The target is an abortive phage infection protein from Bacillota, or possibly one domain of it.

Target sequence: MKNERREKIIKVFQVNDSVVRTKTLREHKISSRDLYELITMGEVVKVKTGYYALNTSLAKLTDFEWVHQLIPNGIISVFSAASVYELTTVNPMAISVTISSNMIKPSLPDYPPIEFFFSSEANLLMGVSDFQMDGKSVTMYNRERTVCDFFKYSARVGNDLALEVLKNYMAGKEKNLSLLFEYAVKLRVKKYIKPYVEALL

Starting nanobody (VHH), numbered sequentially along the chain: QVQLVESGGGLVQAGGSLRLSCAASGSTVSIFAMGWYRQAPGKERELVAAIFTSGGSTYYADSVKGRFTISRDNAKNTVYLQMNSLKPEDTAVYYCAALDSSTSKLYWGQGTQVTVSS

The two are predicted to dock like this:
Amino acid sequence: MKNERREKIIKVFQVNDSVVRTKTLREHKISSRDLYELITMGEVVKVKTGYYALNTSLAKLTDFEWVHQLIPNGIISVFSAASVYELTTVNPMAISVTISSNMIKPSLPDYPPIEFFFSSEANLLMGVSDFQMDGKSVTMYNRERTVCDFFKYSARVGNDLALEVLKNYMAGKEKNLSLLFEYAVKLRVKKYIKPYVEALL
Amino acid sequence: QVQLVESGGGLVQAGGSLRLSCAASGSTVSIFAMGWYRQAPGKERELVAAIFTSGGSTYYADSVKGRFTISRDNAKNTVYLQMNSLKPEDTAVYYCAALDSSTSKLYWGQGTQVTVSS
């Protein structure tokens, strides 16, 4: 391809948040042949089906930013949220992402490793907030939703870890017990949480 | 990329009503959900009500369920929160929020003060 065409395409990536979807490329009249040539030249990387990035952008994004760009409607949750809130010392091997149970499961990238959790649409937005991490916004569940999720998914995450997360939450200064129990009722985990909260008061 | 402008806050007596509105502008095509959060002094911001752009499914916090109603005018990209039977504990800054589907980014408005006197 001509250098002018190459530079025009690279500008599309530079103005579109590092990761560009096939739909956006089509809107700018960028063909599959253009992408193949740039990939062959080592200038563009296919990060997953339908998602492309400049090779030079790979080191610029944090793992959470990659997840937000690669997983539509994904909410950082469970192990990843617990780690951010320091509710456990377990370092997750994969980034925990919650999506709606009625969504088609998105394809996974080679990196970062991602583990999906599923929420009903009715409860998907419950506890969603943002968290400032090194001046960057991360869309994530709050502390109360995170605690409840460990009990909701206890068969996967382990009962001992769910209890550890609850104990650390209860020991912290930033807690809202009325909210915790509201979420626990909606997630049907109140019976598992209430006895331990009462014992720790 | 998304700008949110709230209006409709103010001072009201307990038992009264207010209607908040939030107009979205800019790159609104990928907004997945819009909602209202509130933040009382010394407390963290909490989700009060939300509405999905497609299908119109809603969420309400238990503290406001039955008293508050969220609605959306898709033609105007505007979300409303009708707040009835207001209580002093509803006193907070209310923030409009929009969740972008493509990046999962939350966009925030500037906030509007609601004060409920006893």

All structures and outcomes described here are computed predictions that have not been checked by experiment.

The first variant combines Y59L in CDR2 with T103S in CDR3 and scores far below the starting design. Binder Tyr59 originally rests against target Met126, while Thr103 only grazes target His68. The variant has no reliable placement on the target. Losing the aromatic ring is a plausible cause, but the two mutations are not separated.

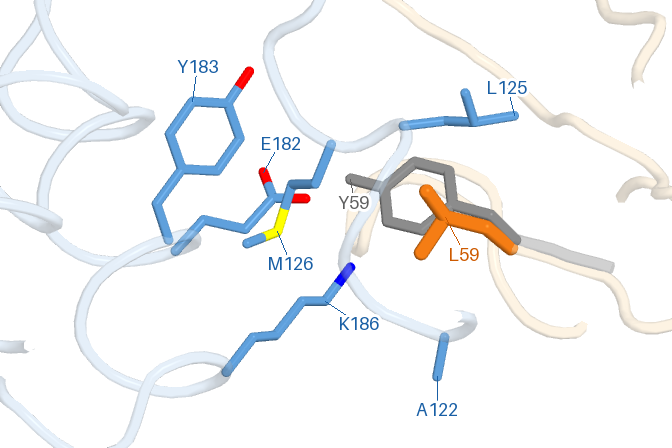
Y59L near target Met126 and Lys186, with the old side chain in gray, the new one in orange and target residues in blue. These views use one predicted model apiece and draw its polar contacts as dashes; the text follows the consensus of the predictions, so the two can differ.

F52I, in CDR2, is predicted to improve binding. Binder Phe52 contacts target Glu121, Leu124 and Leu125, whereas isoleucine keeps only Glu121, and binder Ala33 now reaches Leu125. The smaller hydrophobic side chain may let the nanobody settle closer to this helix. This variant becomes the working design.

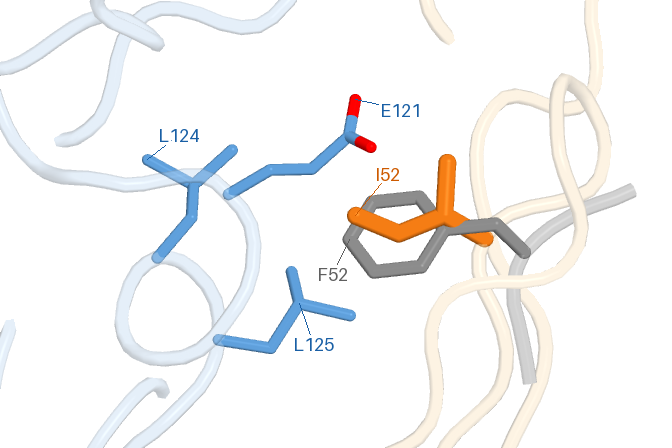
F52I with target Glu121, Leu124 and Leu125.

With S101M in CDR3, the modelled interface deteriorates. Binder Ser101 forms hydrogen bonds to target Asn73 through both its backbone and its hydroxyl. Methionine keeps the backbone bond but replaces the other with simple packing, probably a poor exchange beside a polar amide.

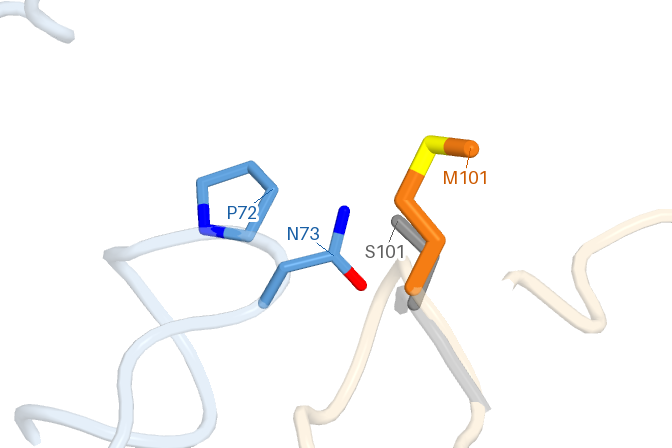
S101M beside target Pro72 and Asn73.

The pair S54V and T103L scores far below the working design. Binder Ser54 and Thr103 lie at the margins of the interface, just brushing target Glu121 and His68, respectively. With both made hydrophobic, the model finds no dependable binding position. The original contacts are too slight to explain this, and neither mutation can be singled out.

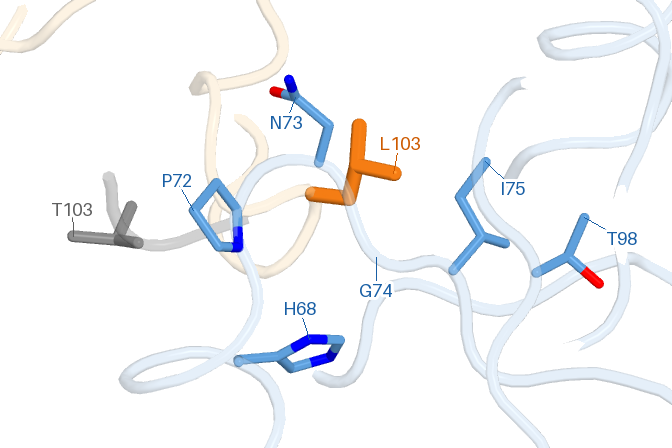
T103L superimposed on the working design's pose, near target His68 and Pro72 to Ile75.

A50V, in CDR2, is predicted to weaken binding substantially. Binder Ala50 makes only marginal contact with target Leu125. Valine presses against that leucine, but binder Ser57 loses its hydrogen bond to target Glu121, and binder Leu106 leaves target Asp130. The two extra methyl groups may act as a wedge where there is room only for a small residue.

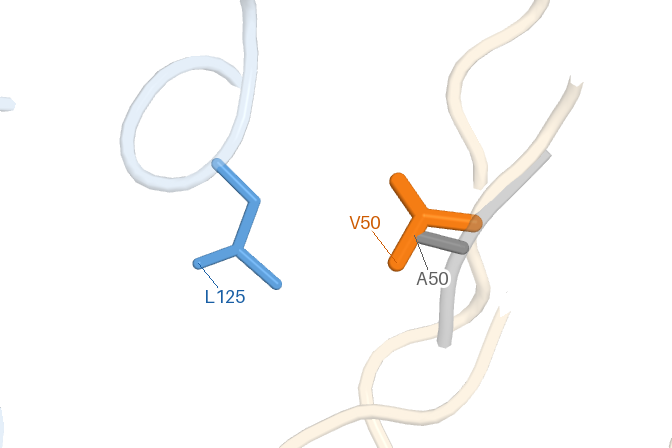
A50V facing target Leu125.

The modelled interface deteriorates sharply with S101V. Valine retains the backbone hydrogen bond to target Asn73 and lies against both Pro72 and Asn73, but it cannot supply the bond made by the serine hydroxyl. Binder Leu106 also loses target Asp130. As with methionine, added nonpolar contact does not appear to compensate, and branching near the backbone may further crowd the loop.

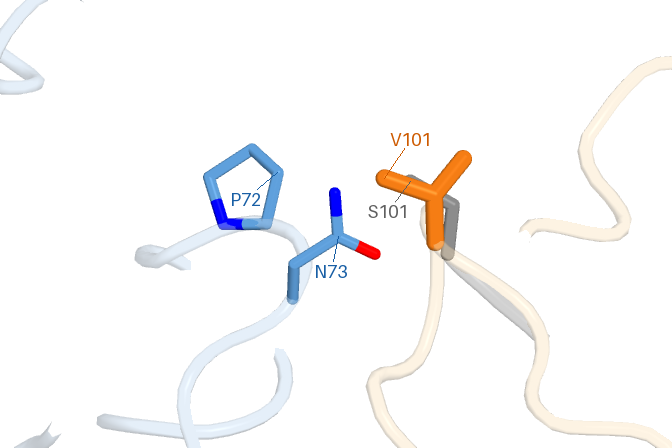
S101V with target Pro72 and Asn73.

Together, Y59W and S101T are predicted to impair binding. In the working design, binder Tyr59 touches target Met126 and Lys186; tryptophan keeps only Met126. Thr101 preserves a side-chain hydrogen bond to target Asn73 but loses the backbone bond, and the contact between binder Leu106 and target Asp130 disappears. Both mutations conserve the general chemistry while adding bulk, and either could be responsible.

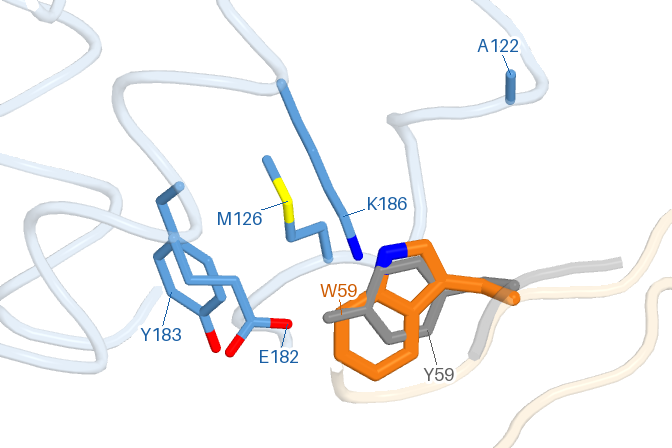
Y59W among target residues including Met126 and Lys186.

F32N, in CDR1, scores far below the working design. The ring of binder Phe32 spans target Asn73 and Leu124, connecting the loop engaged by CDR3 with the helix engaged by CDR2. With asparagine there, the complex cannot be modelled reliably, which suggests that a short polar side chain cannot replace this broad nonpolar surface.

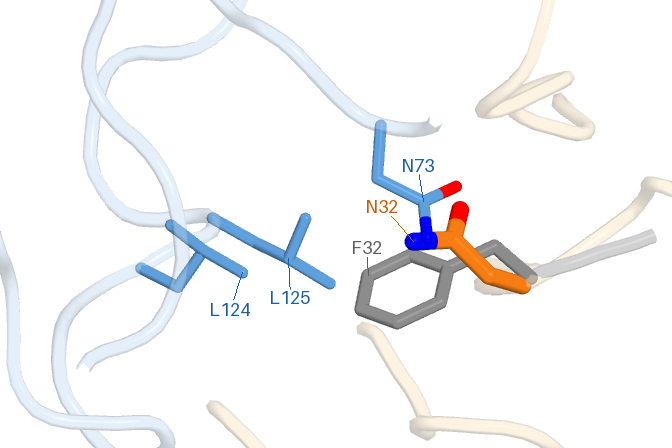
F32N overlaid on the working design's pose, with target Asn73, Leu124 and Leu125.

A large loss of binding strength is predicted for S104H in CDR3. The hydroxyl of binder Ser104 sits within hydrogen-bonding reach of the backbone of target His68, Ile71, Asn73 and Gly74. Histidine bonds instead to the His68 side chain and the Pro72 backbone, while keeping the binder's backbone bond to target Thr139. Binder Leu99 and Ser101 gain contacts with target Thr139 and Pro72, respectively, but the ring is probably too large to fit the polar niche as serine does.

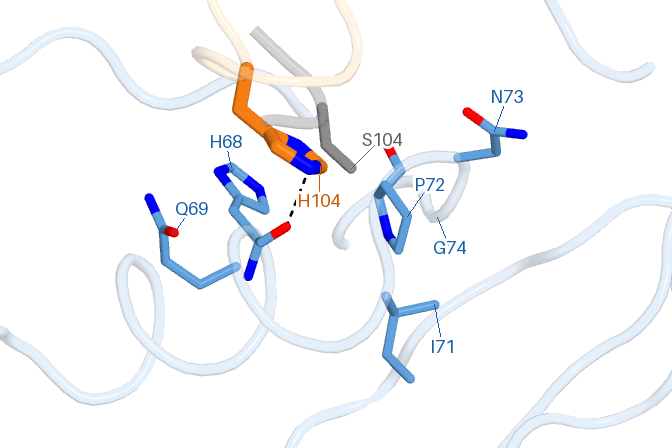
S104H against target His68, Gln69 and Ile71 to Gly74.

S104Y also scores far below the working design. Tyrosine spreads across target His68, Asn73, Gly74, Ile75 and Thr139 and keeps the backbone bond to Thr139, yet of the serine's side-chain hydrogen bonds only the one to Gly74 remains. Close polar fit seems to matter more here than the amount of surface covered.

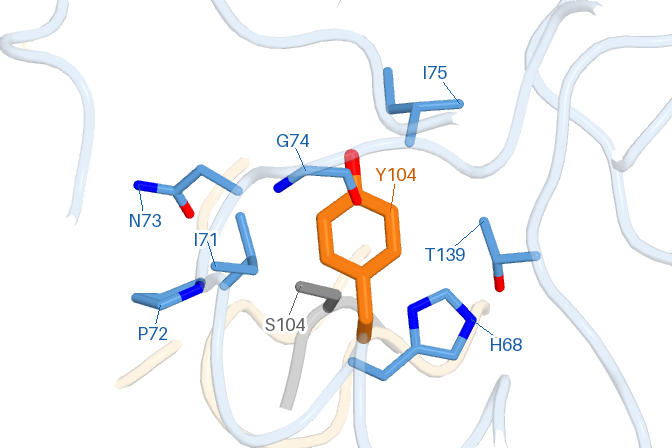
S104Y with target His68, Ile71 to Ile75 and Thr139.

When S102P is combined with S104A, the modelled interface deteriorates. Binder Pro102, like the serine it replaces, only skims target Arg21, His68 and Gln69. Ala104 still touches target His68 and bonds to Thr139 through its backbone, but the hydroxyl network is gone, and binder Leu106 loses target Asp130. The missing hydroxyl is a likely contributor, although proline may also constrain the loop unfavorably.

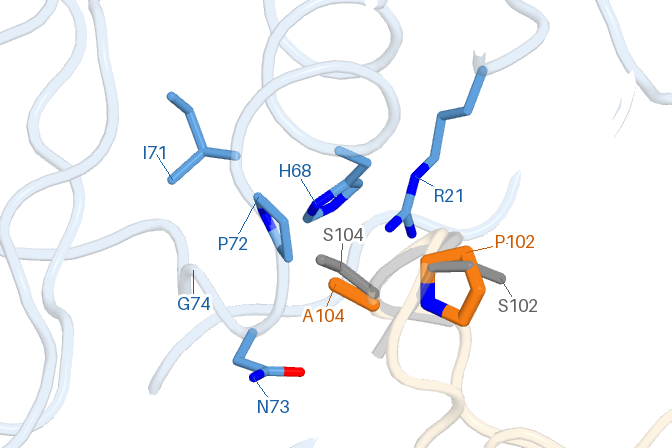
S102P and S104A near target Arg21, His68 and Ile71 to Gly74.

L106P is predicted to impair binding severely. Binder Leu106, late in CDR3, lies along the target strand at Ser129 and Asp130, and the proline variant yields no trustworthy placement. Proline shortens the hydrophobic side chain, removes the backbone NH and restricts the backbone, any of which could disrupt the fit against a strand.

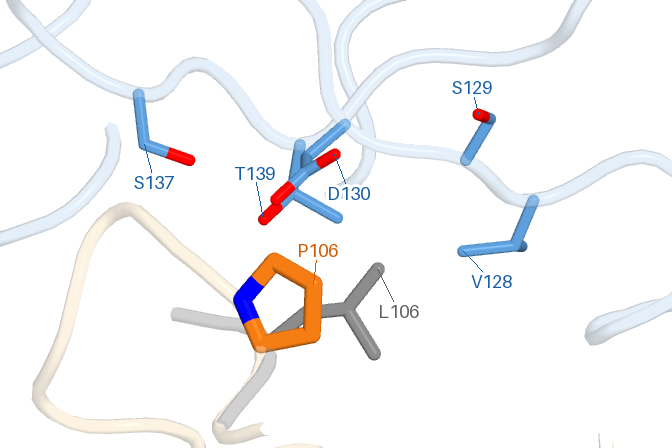
L106P laid over the working design's pose, with target Val128 to Asp130, Ser137 and Thr139.

T103R scores below the working design. Where binder Thr103 makes only a glancing contact with target His68, arginine extends to target Asp17 and forms a salt bridge, while binder Leu106 loses target Asp130. The contacts do not clearly explain the decline. A peripheral salt bridge may simply return too little for the cost of ordering and desolvating a long side chain.

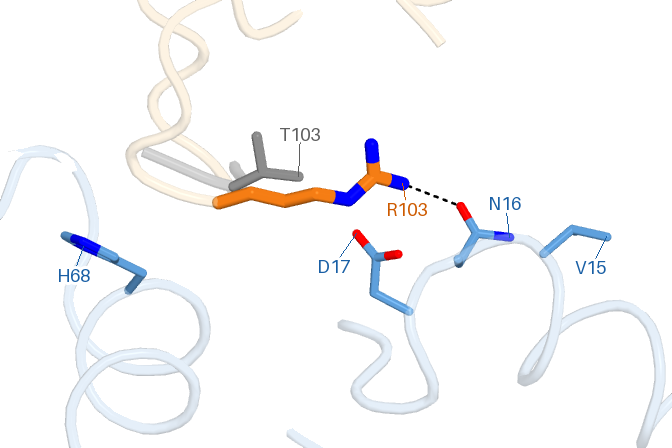
T103R with target Val15, Asn16, Asp17 and His68.

S102N leaves predicted binding essentially unchanged. Binder Ser102 has only faint contacts with target Arg21, His68 and Gln69, and asparagine adds a hydrogen bond to Arg21. At the edge of the interface, that bond probably offers little over interaction with water. The working design keeps its serine.

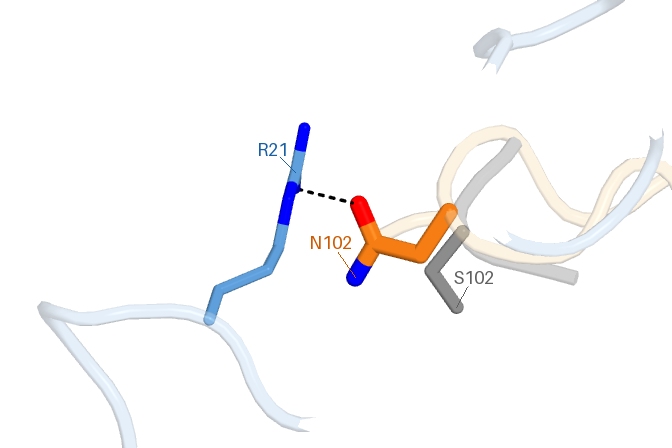
S102N next to target Arg21.

G55S, in CDR2, scores about level with the working design and is not retained. Binder Gly55 has no consistent contact with the target. Serine forms a hydrogen bond to target Glu121, and binder Tyr59 gains one to target Lys186, but binder Ser57 loses its own bond to Glu121. The glutamate appears to exchange one partner for another with no net benefit.

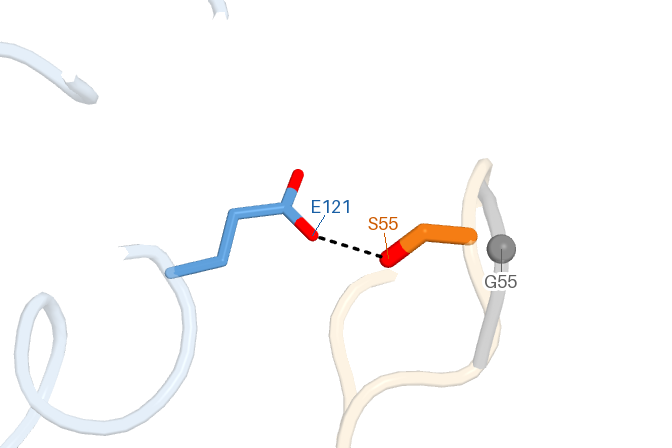
G55S beside target Glu121.

With I52D, the modelled interface deteriorates drastically. Binder Ile52 rests against target Glu121, close to Leu125, and the aspartate variant has no well-defined position on the target. Aspartate would place a negative charge beside the glutamate and remove nonpolar surface near the leucine. Together with the phenylalanine comparison, this points to a medium-sized hydrophobic residue at this position.

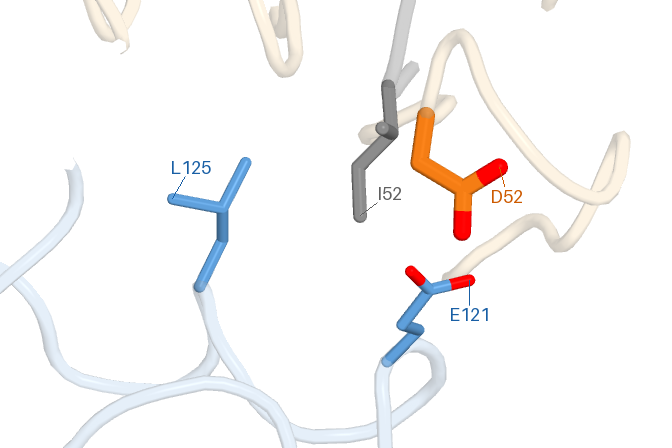
I52D with target Glu121 and Leu125.

The combination of F32G and S54G is predicted to weaken binding greatly. Binder Phe32 gives up its contacts with target Asn73 and Leu124, and Ser54 its slight contact with target Glu121. Neither glycine engages the target consistently, and binder Leu106 loses target Asp130. Removal of the ring is the likelier cause, given the result for F32N, but added flexibility in CDR2 may contribute.

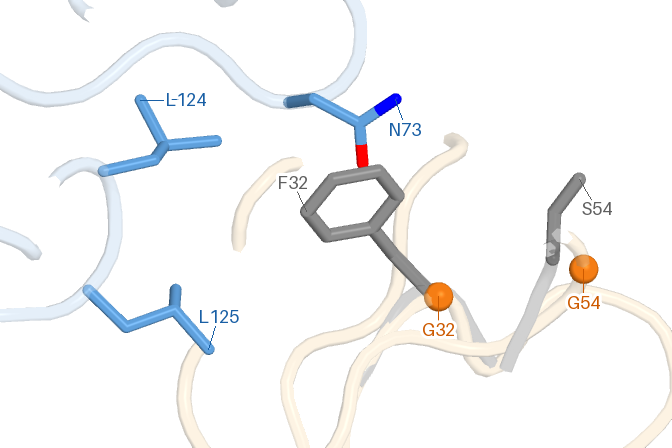
F32G and S54G with target Asn73, Leu124 and Leu125.

S57T in CDR2, paired with D100L in CDR3, is predicted to strengthen binding, and both mutations enter the working design. Binder Thr57 keeps the serine's hydrogen bond to target Glu121 and adds packing against the same residue. Neither Asp100 nor Leu100 makes a persistent target contact, but the neighboring CDR3 contacts rearrange. Binder Ser104 stops packing against target His68 and moves its backbone hydrogen bond from Thr139 to His68. Binder Lys105 now lies against His68, and the Leu106 backbone bonds to Thr139. The gain could come from the threonine's methyl group, from an indirect effect of Leu100 on the loop, or from both.

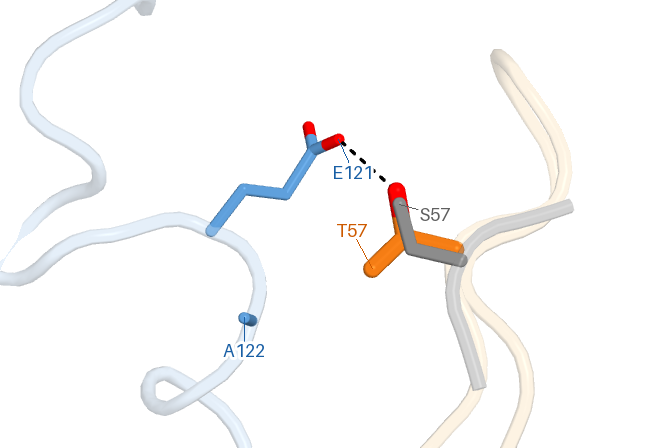
S57T with target Glu121 and Ala122.

The best design overall carries F52I, S57T and D100L. It scores far above the starting nanobody, and its interface is modelled with confidence.

Final sequence: QVQLVESGGGLVQAGGSLRLSCAASGSTVSIFAMGWYRQAPGKERELVAAIITSGGTTYYADSVKGRFTISRDNAKNTVYLQMNSLKPEDTAVYYCAALLSSTSKLYWGQGTQVTVSS

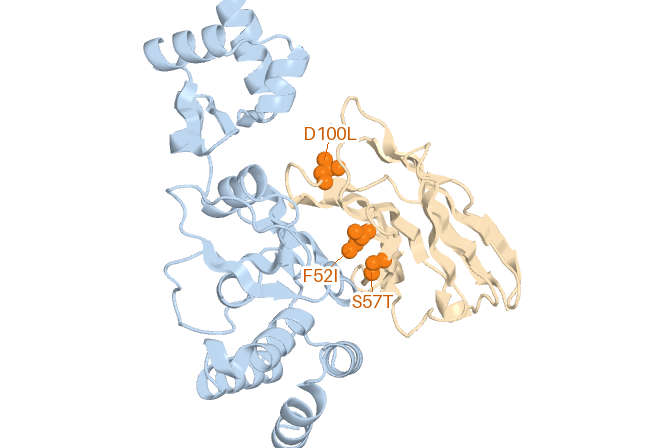
The final complex, with the target in pale blue, the binder in pale orange and side chains that differ from the start as orange spheres.

The predictions favor a binder that covers the target surface from Glu121 to Met126 with closely sized, mostly nonpolar side chains. Binder position 32 calls for a large hydrophobic residue such as phenylalanine, bridging target Asn73 and Leu124. Ala33, Ala50 and Ile52 gather around target Leu125, with alanine preferred to valine at 50 and isoleucine to phenylalanine at 52. Target Glu121 suits a hydroxyl partner such as binder Thr57, and an acidic residue at 52 is strongly disfavored. Tyr59 remains the supported choice against target Met126, although its replacements appear only in double mutants.

At the target loop from Ile71 to Gly74, the predictions favor small polar residues, specifically serines at binder positions 101 and 104. Hydrophobic replacements at 101 and rings at 104 are best avoided. Binder Leu106 supplies side-chain packing along target Val128, Ser129 and Thr139 and a backbone hydrogen bond to Thr139, and proline is a poor substitute. Binder Lys105 adds contacts with target His68 and Ser137.

The binder framework also contributes, though its preferences are untested: Tyr37 bonds to the backbone of target Val128, Trp108 to target Asp130, and Tyr60 and Asp62 to target Lys186. New polar contacts at binder positions 55, 102 and 103 bring no predicted gain. Overall, the predictions favor preserving the central hydrogen bonds and refining side-chain size over adding bulk or peripheral contacts.